Side-chain edits in an antibody Fv designed against a TIGR03067 domain-containing protein

The target was a TIGR03067 domain-containing protein from Planctomycetota, possibly a single domain of it: MKTTIATTLLFTSGLVFLAAGEASDLDRLQGAWIVAALIEEGKAVPAGDLADLEVVVQKDIFTVNEKGKAIAQYQFTLAPAKTPKTIDFTHLIGKDKGTKEPGIYVIEKDQIKFCLDESKKARPTTFAGETYSVIVVKRKPAK

The starting Fv, numbered sequentially along each chain, was: VH: EVQLVQSGAEVKKPGASVKVSCKASGYSEDLEYIYWVRQAPGQGLEWIGEIVTLVDYTNFNEKFKSRATLTVDTSTSTAYLELSSLRSEDTAVYYCARPSEDLYWGQGTLVTVSS VL: DIQMTQSPSSLSASVGDRVTITCKASQNVGRYFAWFQQKPGKAPKGLIRSASTLLSGVPSRFSGSGSGTDFTLTISSLQPEDFATYYCQQLYSGPRTFGQGTKVEIK

Folding the sequences together gives this model.
Amino acid sequence: MKTTIATTLLFTSGLVFLAAGEASDLDRLQGAWIVAALIEEGKAVPAGDLADLEVVVQKDIFTVNEKGKAIAQYQFTLAPAKTPKTIDFTHLIGKDKGTKEPGIYVIEKDQIKFCLDESKKARPTTFAGETYSVIVVKRKPAK
Amino acid sequence: EVQLVQSGAEVKKPGASVKVSCKASGYSEDLEYIYWVRQAPGQGLEWIGEIVTLVDYTNFNEKFKSRATLTVDTSTSTAYLELSSLRSEDTAVYYCARPSEDLYWGQGTLVTVSS
Amino acid sequence: DIQMTQSPSSLSASVGDRVTITCKASQNVGRYFAWFQQKPGKAPKGLIRSASTLLSGVPSRFSGSGSGTDFTLTISSLQPEDFATYYCQQLYSGPRTFGQGTKVEIK
């Protein structure tokens, strides 16, 4: 059974050419985020089980922490000129290390939404699908 | 912490519909994930369905899927369950609940379906 | 649907007794699992989330253990206010099914 979003490992490399739109979105992704909602392959994860999760984005590295320990880590690349905007994840740790996951994202005022279709290994076209994995993150509140 | 306050008891005839409300005392964030459960007299707990508003997600127990509608009005911080085509076996106390850190439940709403 | 089977369906106990209630899931639910207490005429009250995490305000005499398919609620020293019906719930997938309940009665 997969743990939440963390059962999978990948390896990363490479220099990324950044378009102006990609650079702006990359900057907006930086920092620490709480997980406000999670759908795993069409199954909602109860909010109480998200309380210990944190997403940290540093440069092109997307890290999921549970109680301060990295349980998943990805390198990502963005294509913000696409509709919907695309994000490609490459797993950096775990048993699926090196595996690529095509996804989509949207940046909203107070949150960012990411979507994958892990069961089909195909890029989702919307944020609402019966087999999709969706994560919504919000900035950590000021202390 | 959060309180979920439900609408009052209702008496309905078979074939009618009922709409139960669940108002959060805090902000609309308290309704980001809500599920609904019912309990017939003397019986256990039966899960009806859930709504996750941040991702426009609903999911239902198949038993209720054709008759139940879940909505959230963020402007009033109120969640709703509407159940149509009522039968006598729908007589139950209906609860809203948050599967959050506190696992908080509303106080329940008795719906009685009788002719 | 994932079926949740509680044991026993009812038990009689005295104040001060150690009480153990078990819940078995028909398939692996990991740690997506909760325990609730319900008194007559009242809404259920959460006790434990994530299989073993005690909720704020719940007395330390309550504890939960297990993962996967086998889960246990323990009350280390039963108090008069603990006479109630207890329910388990899996939170792994919809429908989020409950066990049938365990009624704890005064002996």

All structures and outcomes described here were computed by a structure prediction model, not measured, and real binding may differ.

1. The first trial changed heavy-chain Pro99 and Ser100 in CDR-H3 and light-chain Leu91 in CDR-L3 to Gly, and it ranked better than the starting design. Pro99 and Leu91 had rested against target Pro46, and Pro99 had made backbone hydrogen bonds with target Ala47 and Gly48. The glycines only grazed this segment, and some neighbouring contacts were lost. However, heavy-chain Tyr33 now reached target Leu50 and hydrogen-bonded to the Val45 backbone, while heavy-chain Tyr35 bonded to the target's Ala47 backbone. Removing side chains may have let the segment settle against these tyrosines. This variant became the current lead.

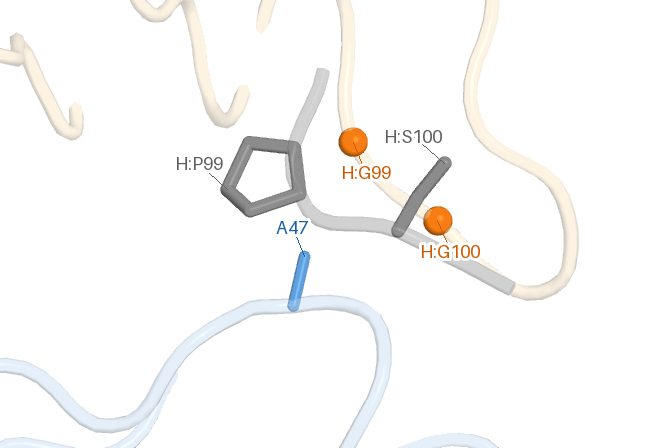
Heavy-chain Pro99 to Gly and Ser100 to Gly near target Ala47, with the old binder laid onto the new pose (old side chains gray, new orange, target blue). These views use one predicted model apiece and draw its polar contacts as dashes; the text counts only contacts that most of the models share.

2. Light-chain Arg49 to Tyr, Thr53 to Lys and Arg96 to Met together scored far below the current lead. Framework Arg49 had formed a salt bridge with target Asp52 and a hydrogen bond to the Gly48 backbone, and Arg96 in CDR-L3 had bonded to the target's Ala44 backbone. The variant could not be placed reliably, perhaps because neither tyrosine nor methionine reproduces arginine's charged, hydrogen-donating tip.

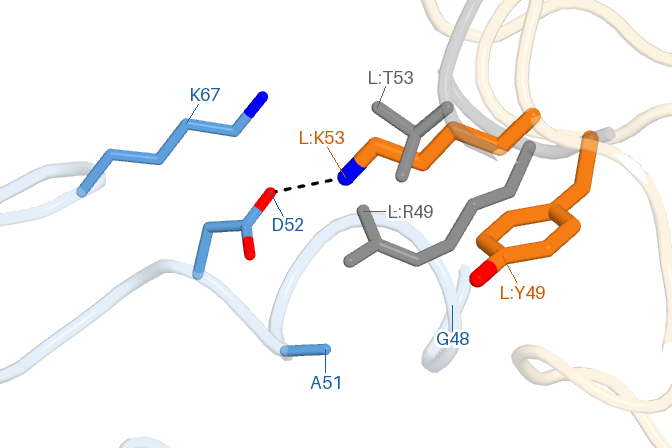
Light-chain Arg49 to Tyr and Thr53 to Lys, with target Gly48, Ala51, Asp52 and Lys67.

3. With heavy-chain Leu54 to Asp and Gly99 to Trp, plus light-chain Arg49 to Leu and Thr53 to Gln, the design ranked far worse. Leu54 in CDR-H2 had covered Ala36, Ala37, Val136 and Lys138 on the target's strands. No dependable complex emerged. A carboxylate on that largely nonpolar patch, crowding by tryptophan and loss of the Arg49 salt bridge were all plausible causes.

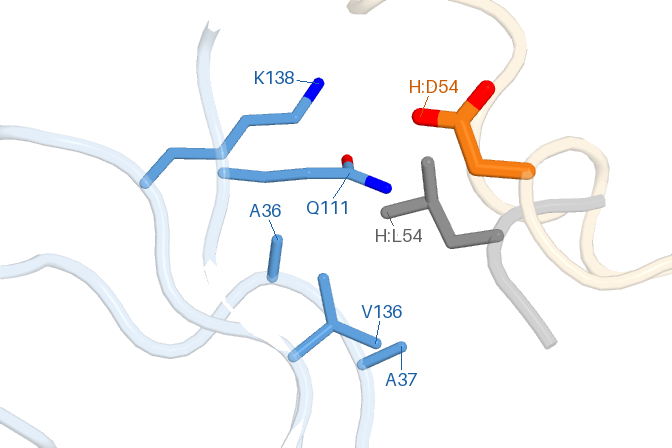
Heavy-chain Leu54 to Asp, laid onto the earlier pose, with target Ala36, Ala37, Val136 and Lys138.

4. Heavy-chain Tyr35 to Leu, Val52 to Tyr and Tyr57 to Thr, with light-chain Tyr92 to Asp, greatly underperformed in silico. Tyr57 in CDR-H2 had lain against target Ile39 and Ala44 and bonded to the latter's backbone, whereas Val52 and Tyr92 had made only marginal contact. The new arrangement was uncertain, but threonine probably lacked the reach of Tyr57, and leucine had no hydroxyl to replace that of Tyr35.

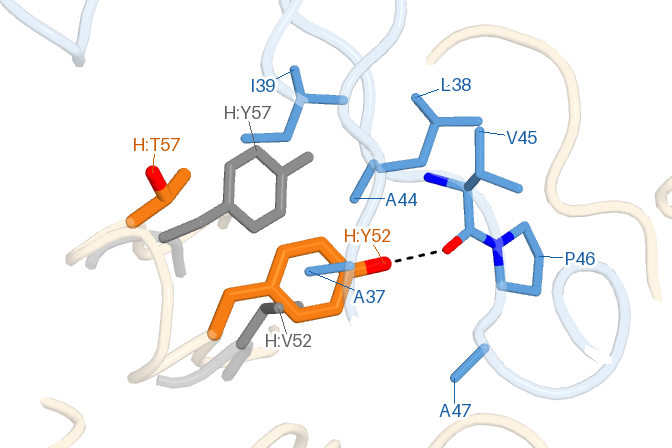
Heavy-chain Val52 to Tyr and Tyr57 to Thr, with target Ala37, Ile39, Ala44 and Pro46.

5. Pairing heavy-chain Tyr35 to His with light-chain Thr53 to Val gave a design far inferior by the score. Tyr35 in CDR-H1 had bonded to target Ala47, while Thr53 in CDR-L2 had skirted target Asp52 and Lys67. Histidine may have been too short, or valine ill suited to charged neighbours, but there was no trustworthy structure to decide between them.

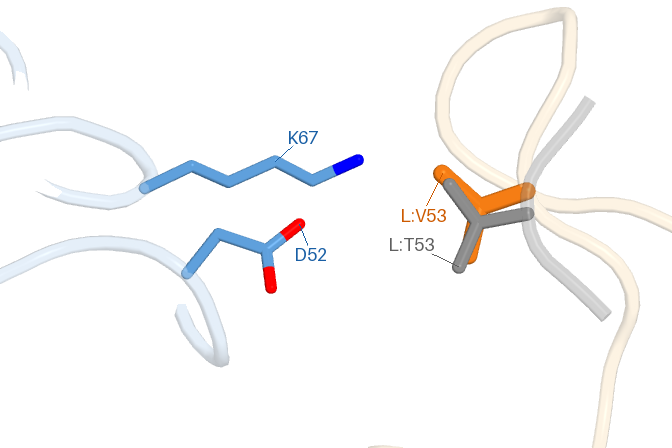
Light-chain Thr53 to Val beside target Asp52 and Lys67.

6. Heavy-chain Ser28 to Gly, Thr58 to Arg and Glu101 to Lys, with light-chain Phe33 to Leu, left the ranking essentially unchanged. Only position 101, in CDR-H3, touched the target steadily, and lysine leaned on target Ala51 as glutamate had. That contact probably relied on the aliphatic stem common to both. The current lead was retained.

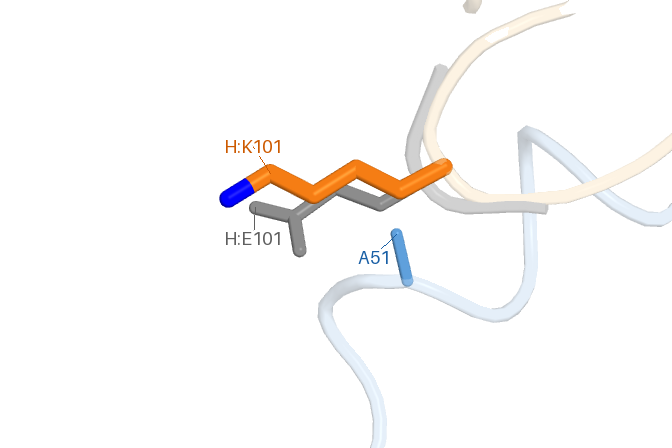
Heavy-chain Glu101 to Lys beside target Ala51.

7. A variant carrying heavy-chain Tyr33 to Asp, Tyr35 to Gly and Val55 to Met, plus light-chain Tyr92 to Gly, ranked far worse. Tyr33 in CDR-H1 had contacted target Ala37, Pro46, Ala47 and Leu50 and bonded to the backbone of Leu38 and Val45. Val55 in CDR-H2 had met target Ile39 and Val134. The prediction settled on no clear placement, plausibly because the aromatic surface facing the target had been stripped away.

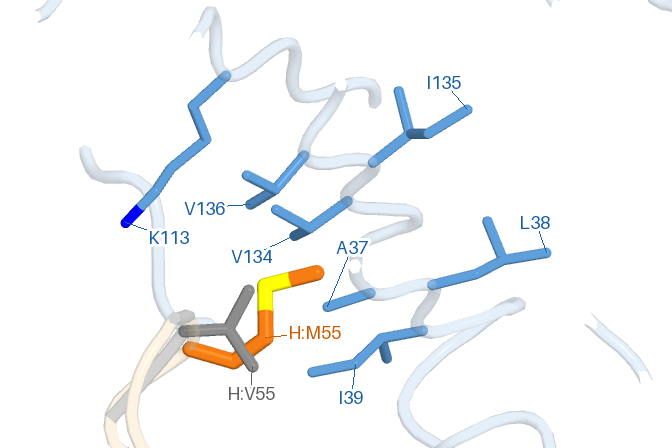
Heavy-chain Val55 to Met, with target Ile39, Lys113, Val134 and Val136.

8. Changing heavy-chain Glu32 to Asp and Leu54 to Phe produced a design that scored far below the current lead. Glu32 in CDR-H1 had formed a salt bridge with target Lys138, but aspartate, one methylene shorter, made no lasting contact. Phe54 kept target Ala36, Val136 and Lys138 and gained Gln111, yet lost Ala37 and the hydrogen bond from its own backbone to target Lys113. Preserving charge and hydrophobicity was apparently insufficient when length and shape changed.

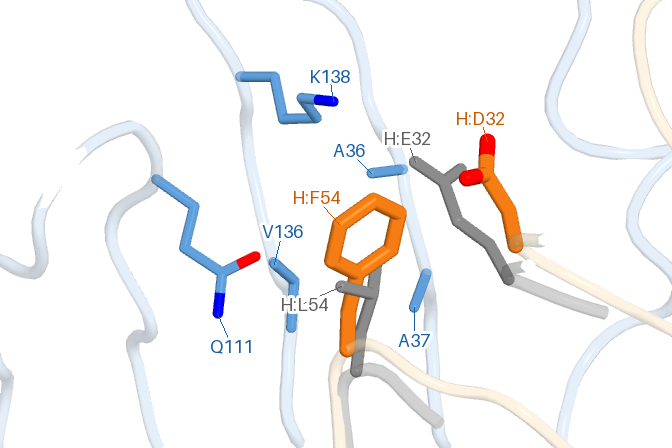
Heavy-chain Leu54 to Phe and Glu32 to Asp, with target Ala36, Ala37, Gln111, Val136 and Lys138.

9. Heavy-chain Glu50 to Asp, with light-chain Gly30 to Met and Arg49 to Asn, underperformed heavily in silico. Glu50 had only brushed target Ala44, and Gly30 had no consistent partner. Although the new complex was unresolved, the likeliest cost lay at position 49, where a short, neutral asparagine could not form the salt bridge with target Asp52.

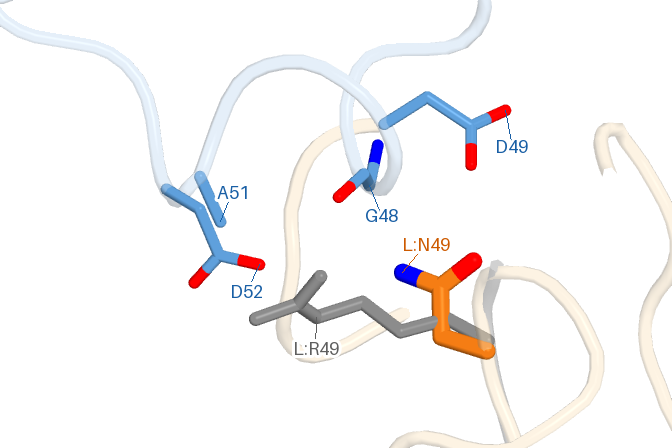
Light-chain Arg49 to Asn, laid onto the earlier pose, with target Gly48, Asp49, Ala51 and Asp52.

10. This trial combined heavy-chain Glu32 to Met and Gly100 to Val with light-chain Tyr92 to Glu and Ser93 to Trp, and was far inferior by the score. Methionine removed the charge that had paired with target Lys138. Valine added bulk near target Ala47 and Gly48, as tryptophan did in CDR-L3 near target Lys43. Crowding was possible, though the modelled complex was too uncertain to show it.

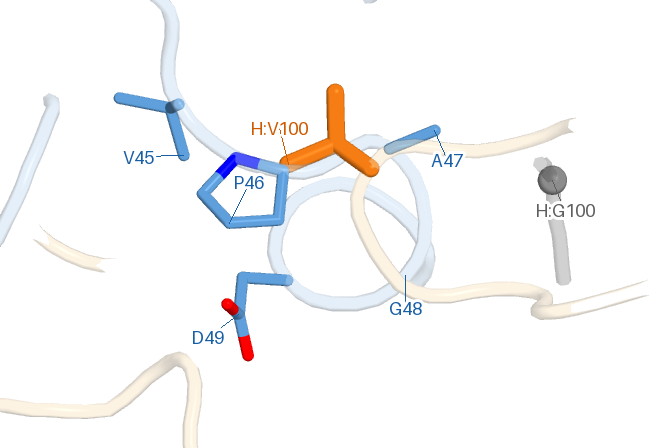
Heavy-chain Gly100 to Val, laid onto the earlier pose, with target Val45 through Asp49.

11. Heavy-chain Glu32 to Pro and Tyr33 to Ile, alongside light-chain Arg49 to Phe and Thr53 to Ile, ranked far worse. Nonpolar residues replaced the partners of target Lys138 and Asp52, as well as a tyrosine that had bonded to the target's backbone. No reliable placement was found, which suggested that hydrophobic surface could not stand in for these polar interactions.

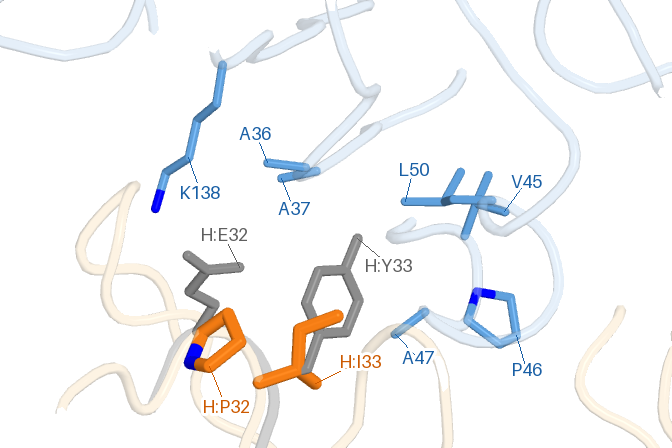
Heavy-chain Tyr33 to Ile and Glu32 to Pro, laid onto the earlier pose, with target Ala37, Pro46, Leu50 and Lys138.

12. After heavy-chain Val55 to Asn and Tyr57 to Leu, and light-chain Arg49 to Asn and Arg96 to Trp, the design scored far below the current lead. Val55 and Tyr57 had shared target Ile39, and Tyr57 and Arg96 had both bonded to the target's Ala44 backbone. New contacts could not be assigned, but an amide beside Ile39 and the loss of both arginines may have unsettled the interface.

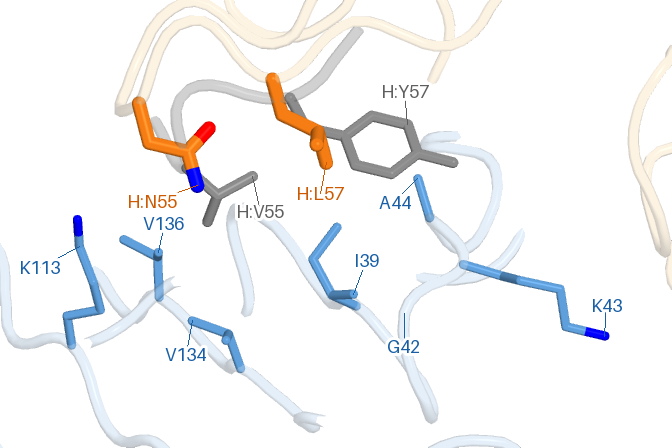
Heavy-chain Val55 to Asn and Tyr57 to Leu, laid onto the earlier pose, with target Ile39, Ala44 and Val134.

13. Heavy-chain Tyr33 to Val and Gly99 to Tyr, with light-chain Asn28 to Glu and Tyr32 to Thr, underperformed by a wide margin in silico. Light-chain Tyr32 in CDR-L1 had hydrogen-bonded to target Glu40 and lain against Val45 and Asp49. The variant's position was poorly defined. Valine and threonine probably could not span the gaps the tyrosines had filled, and a new ring at position 99 did not make up for the changes.

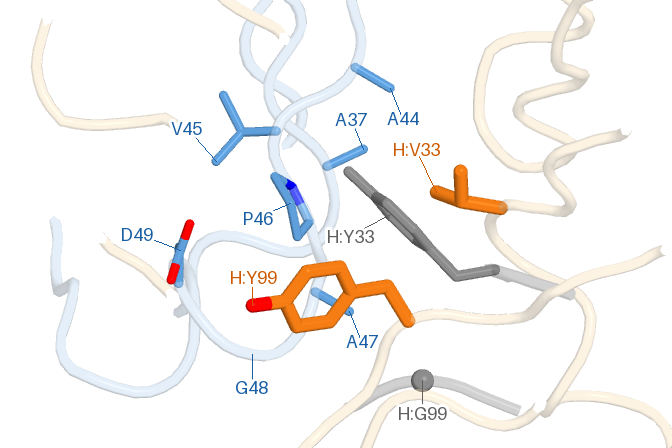
Heavy-chain Tyr33 to Val and Gly99 to Tyr, with target Ala37 and Ala44 through Asp49.

14. Heavy-chain Glu101 to Lys and Leu103 to Val, both in CDR-H3, scored above the current lead. Lysine kept the contact with target Ala51, and position 103 still had no stable partner. Heavy-chain Tyr33 lost its contact with target Leu50 and its bond to Val45, and heavy-chain Tyr35 lost its bond to target Ala47, so the contacts did not explain the gain. Lys101 had also appeared in the neutral trial 6, but neither edit was tested alone. Both were carried forward.

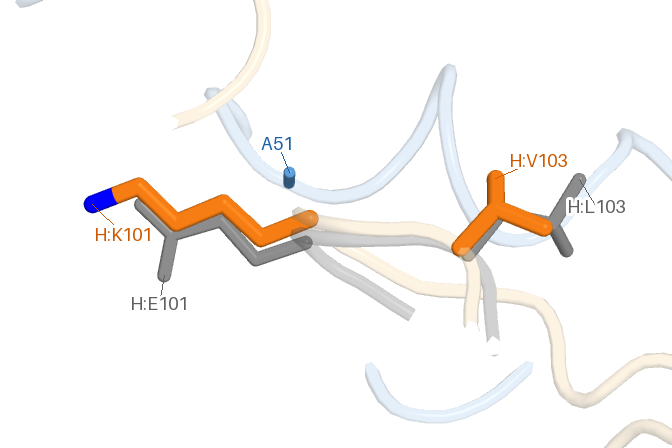
Heavy-chain Glu101 to Lys and Leu103 to Val, with target Ala51.

15. A design with heavy-chain Glu50 to Met and Val55 to Ile, plus light-chain Arg31 to Asn and Ser50 to Asn, was far inferior to the current lead by the score. Light-chain Ser50 in CDR-L2 had hydrogen-bonded to target Asp49, and Val55 had abutted target Ile39. Both replacements were chemically similar but larger and may have fitted poorly, although no credible structure was available to check this.

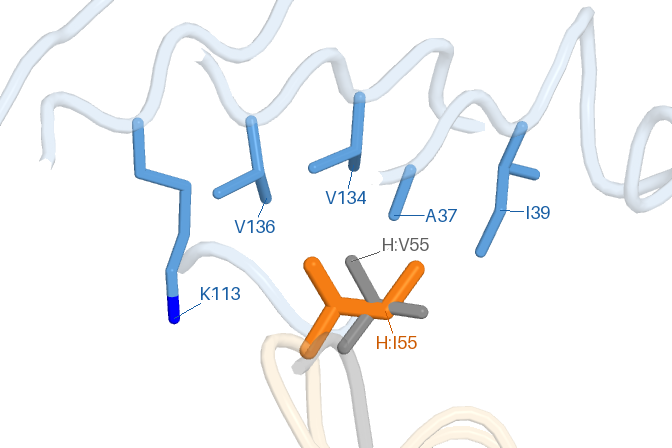
Heavy-chain Val55 to Ile, with target Ala37, Ile39, Val134 and Val136.

16. Heavy-chain Ser28 to Asp, Glu29 to Ala and Thr58 to Arg, with light-chain Arg31 to Ser, outperformed the current lead in silico. The heavy-chain positions, in CDR-H1 and CDR-H2, had no persistent target contact before or after, and Ser31 in CDR-L1 only skimmed target Asp49, as arginine had. The contacts offered no explanation. All four edits were kept.

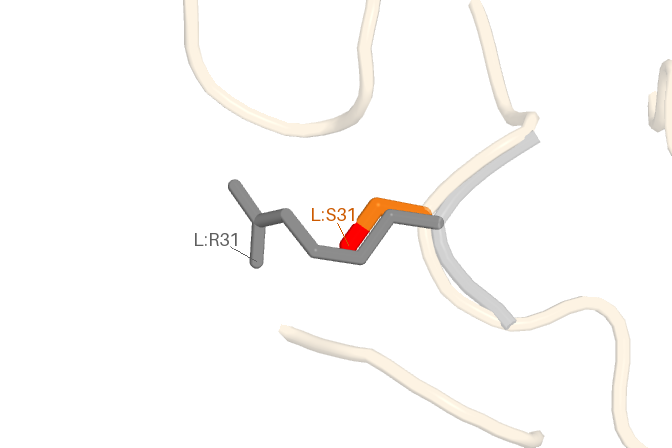
Close-up of light-chain Arg31 to Ser.

The best design combined the edits of trials 1, 14 and 16, ranked far better than the start and had a confidently predicted interface: VH: EVQLVQSGAEVKKPGASVKVSCKASGYDADLEYIYWVRQAPGQGLEWIGEIVTLVDYRNFNEKFKSRATLTVDTSTSTAYLELSSLRSEDTAVYYCARGGKDVYWGQGTLVTVSS VL: DIQMTQSPSSLSASVGDRVTITCKASQNVGSYFAWFQQKPGKAPKGLIRSASTLLSGVPSRFSGSGSGTDFTLTISSLQPEDFATYYCQQGYSGPRTFGQGTKVEIK

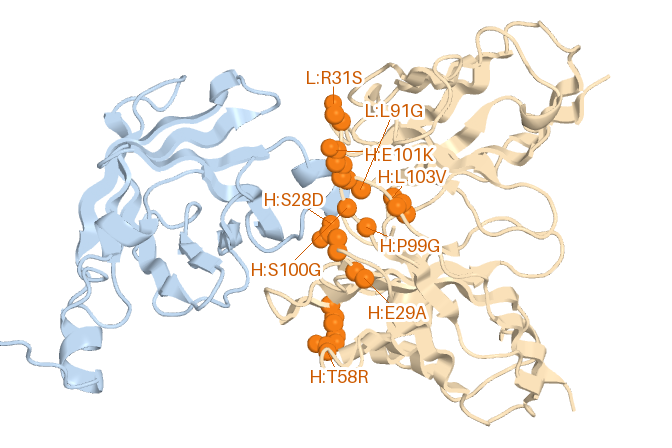
The final complex, with the target pale blue, the binder pale orange and side chains that differ from the start as orange spheres.

The predictions favored a binder that covered the target's strands with closely fitting nonpolar side chains: heavy-chain Leu54 over target Ala36, Ala37 and Val136, and heavy-chain Val55 against target Ile39. Tyrosines lined the adjoining loop, with heavy-chain Tyr33 at target Pro46 and Ala47, heavy-chain Tyr57 at target Ile39 and Ala44, and light-chain Tyr32 at target Glu40, Val45 and Asp49. Long, charged side chains paired heavy-chain Glu32 with target Lys138 and light-chain Arg49 with target Asp52. Light-chain Ser50, Thr53 and Arg96 supplied hydrogen bonds to target Asp49, Lys67 and the Ala44 backbone, respectively.

The predictions also favored glycine at heavy-chain 99 and 100 and light-chain 91, taken together, and tolerated either charge at heavy-chain 101. Because edits always came in groups, each position's needs remained an inference. The combinations to avoid were those that added bulk at the CDR-H3 glycines, replaced the interface tyrosines or heavy-chain Tyr35, shortened or neutralized the salt-bridge partners, or made heavy-chain 54 and 55 larger or polar.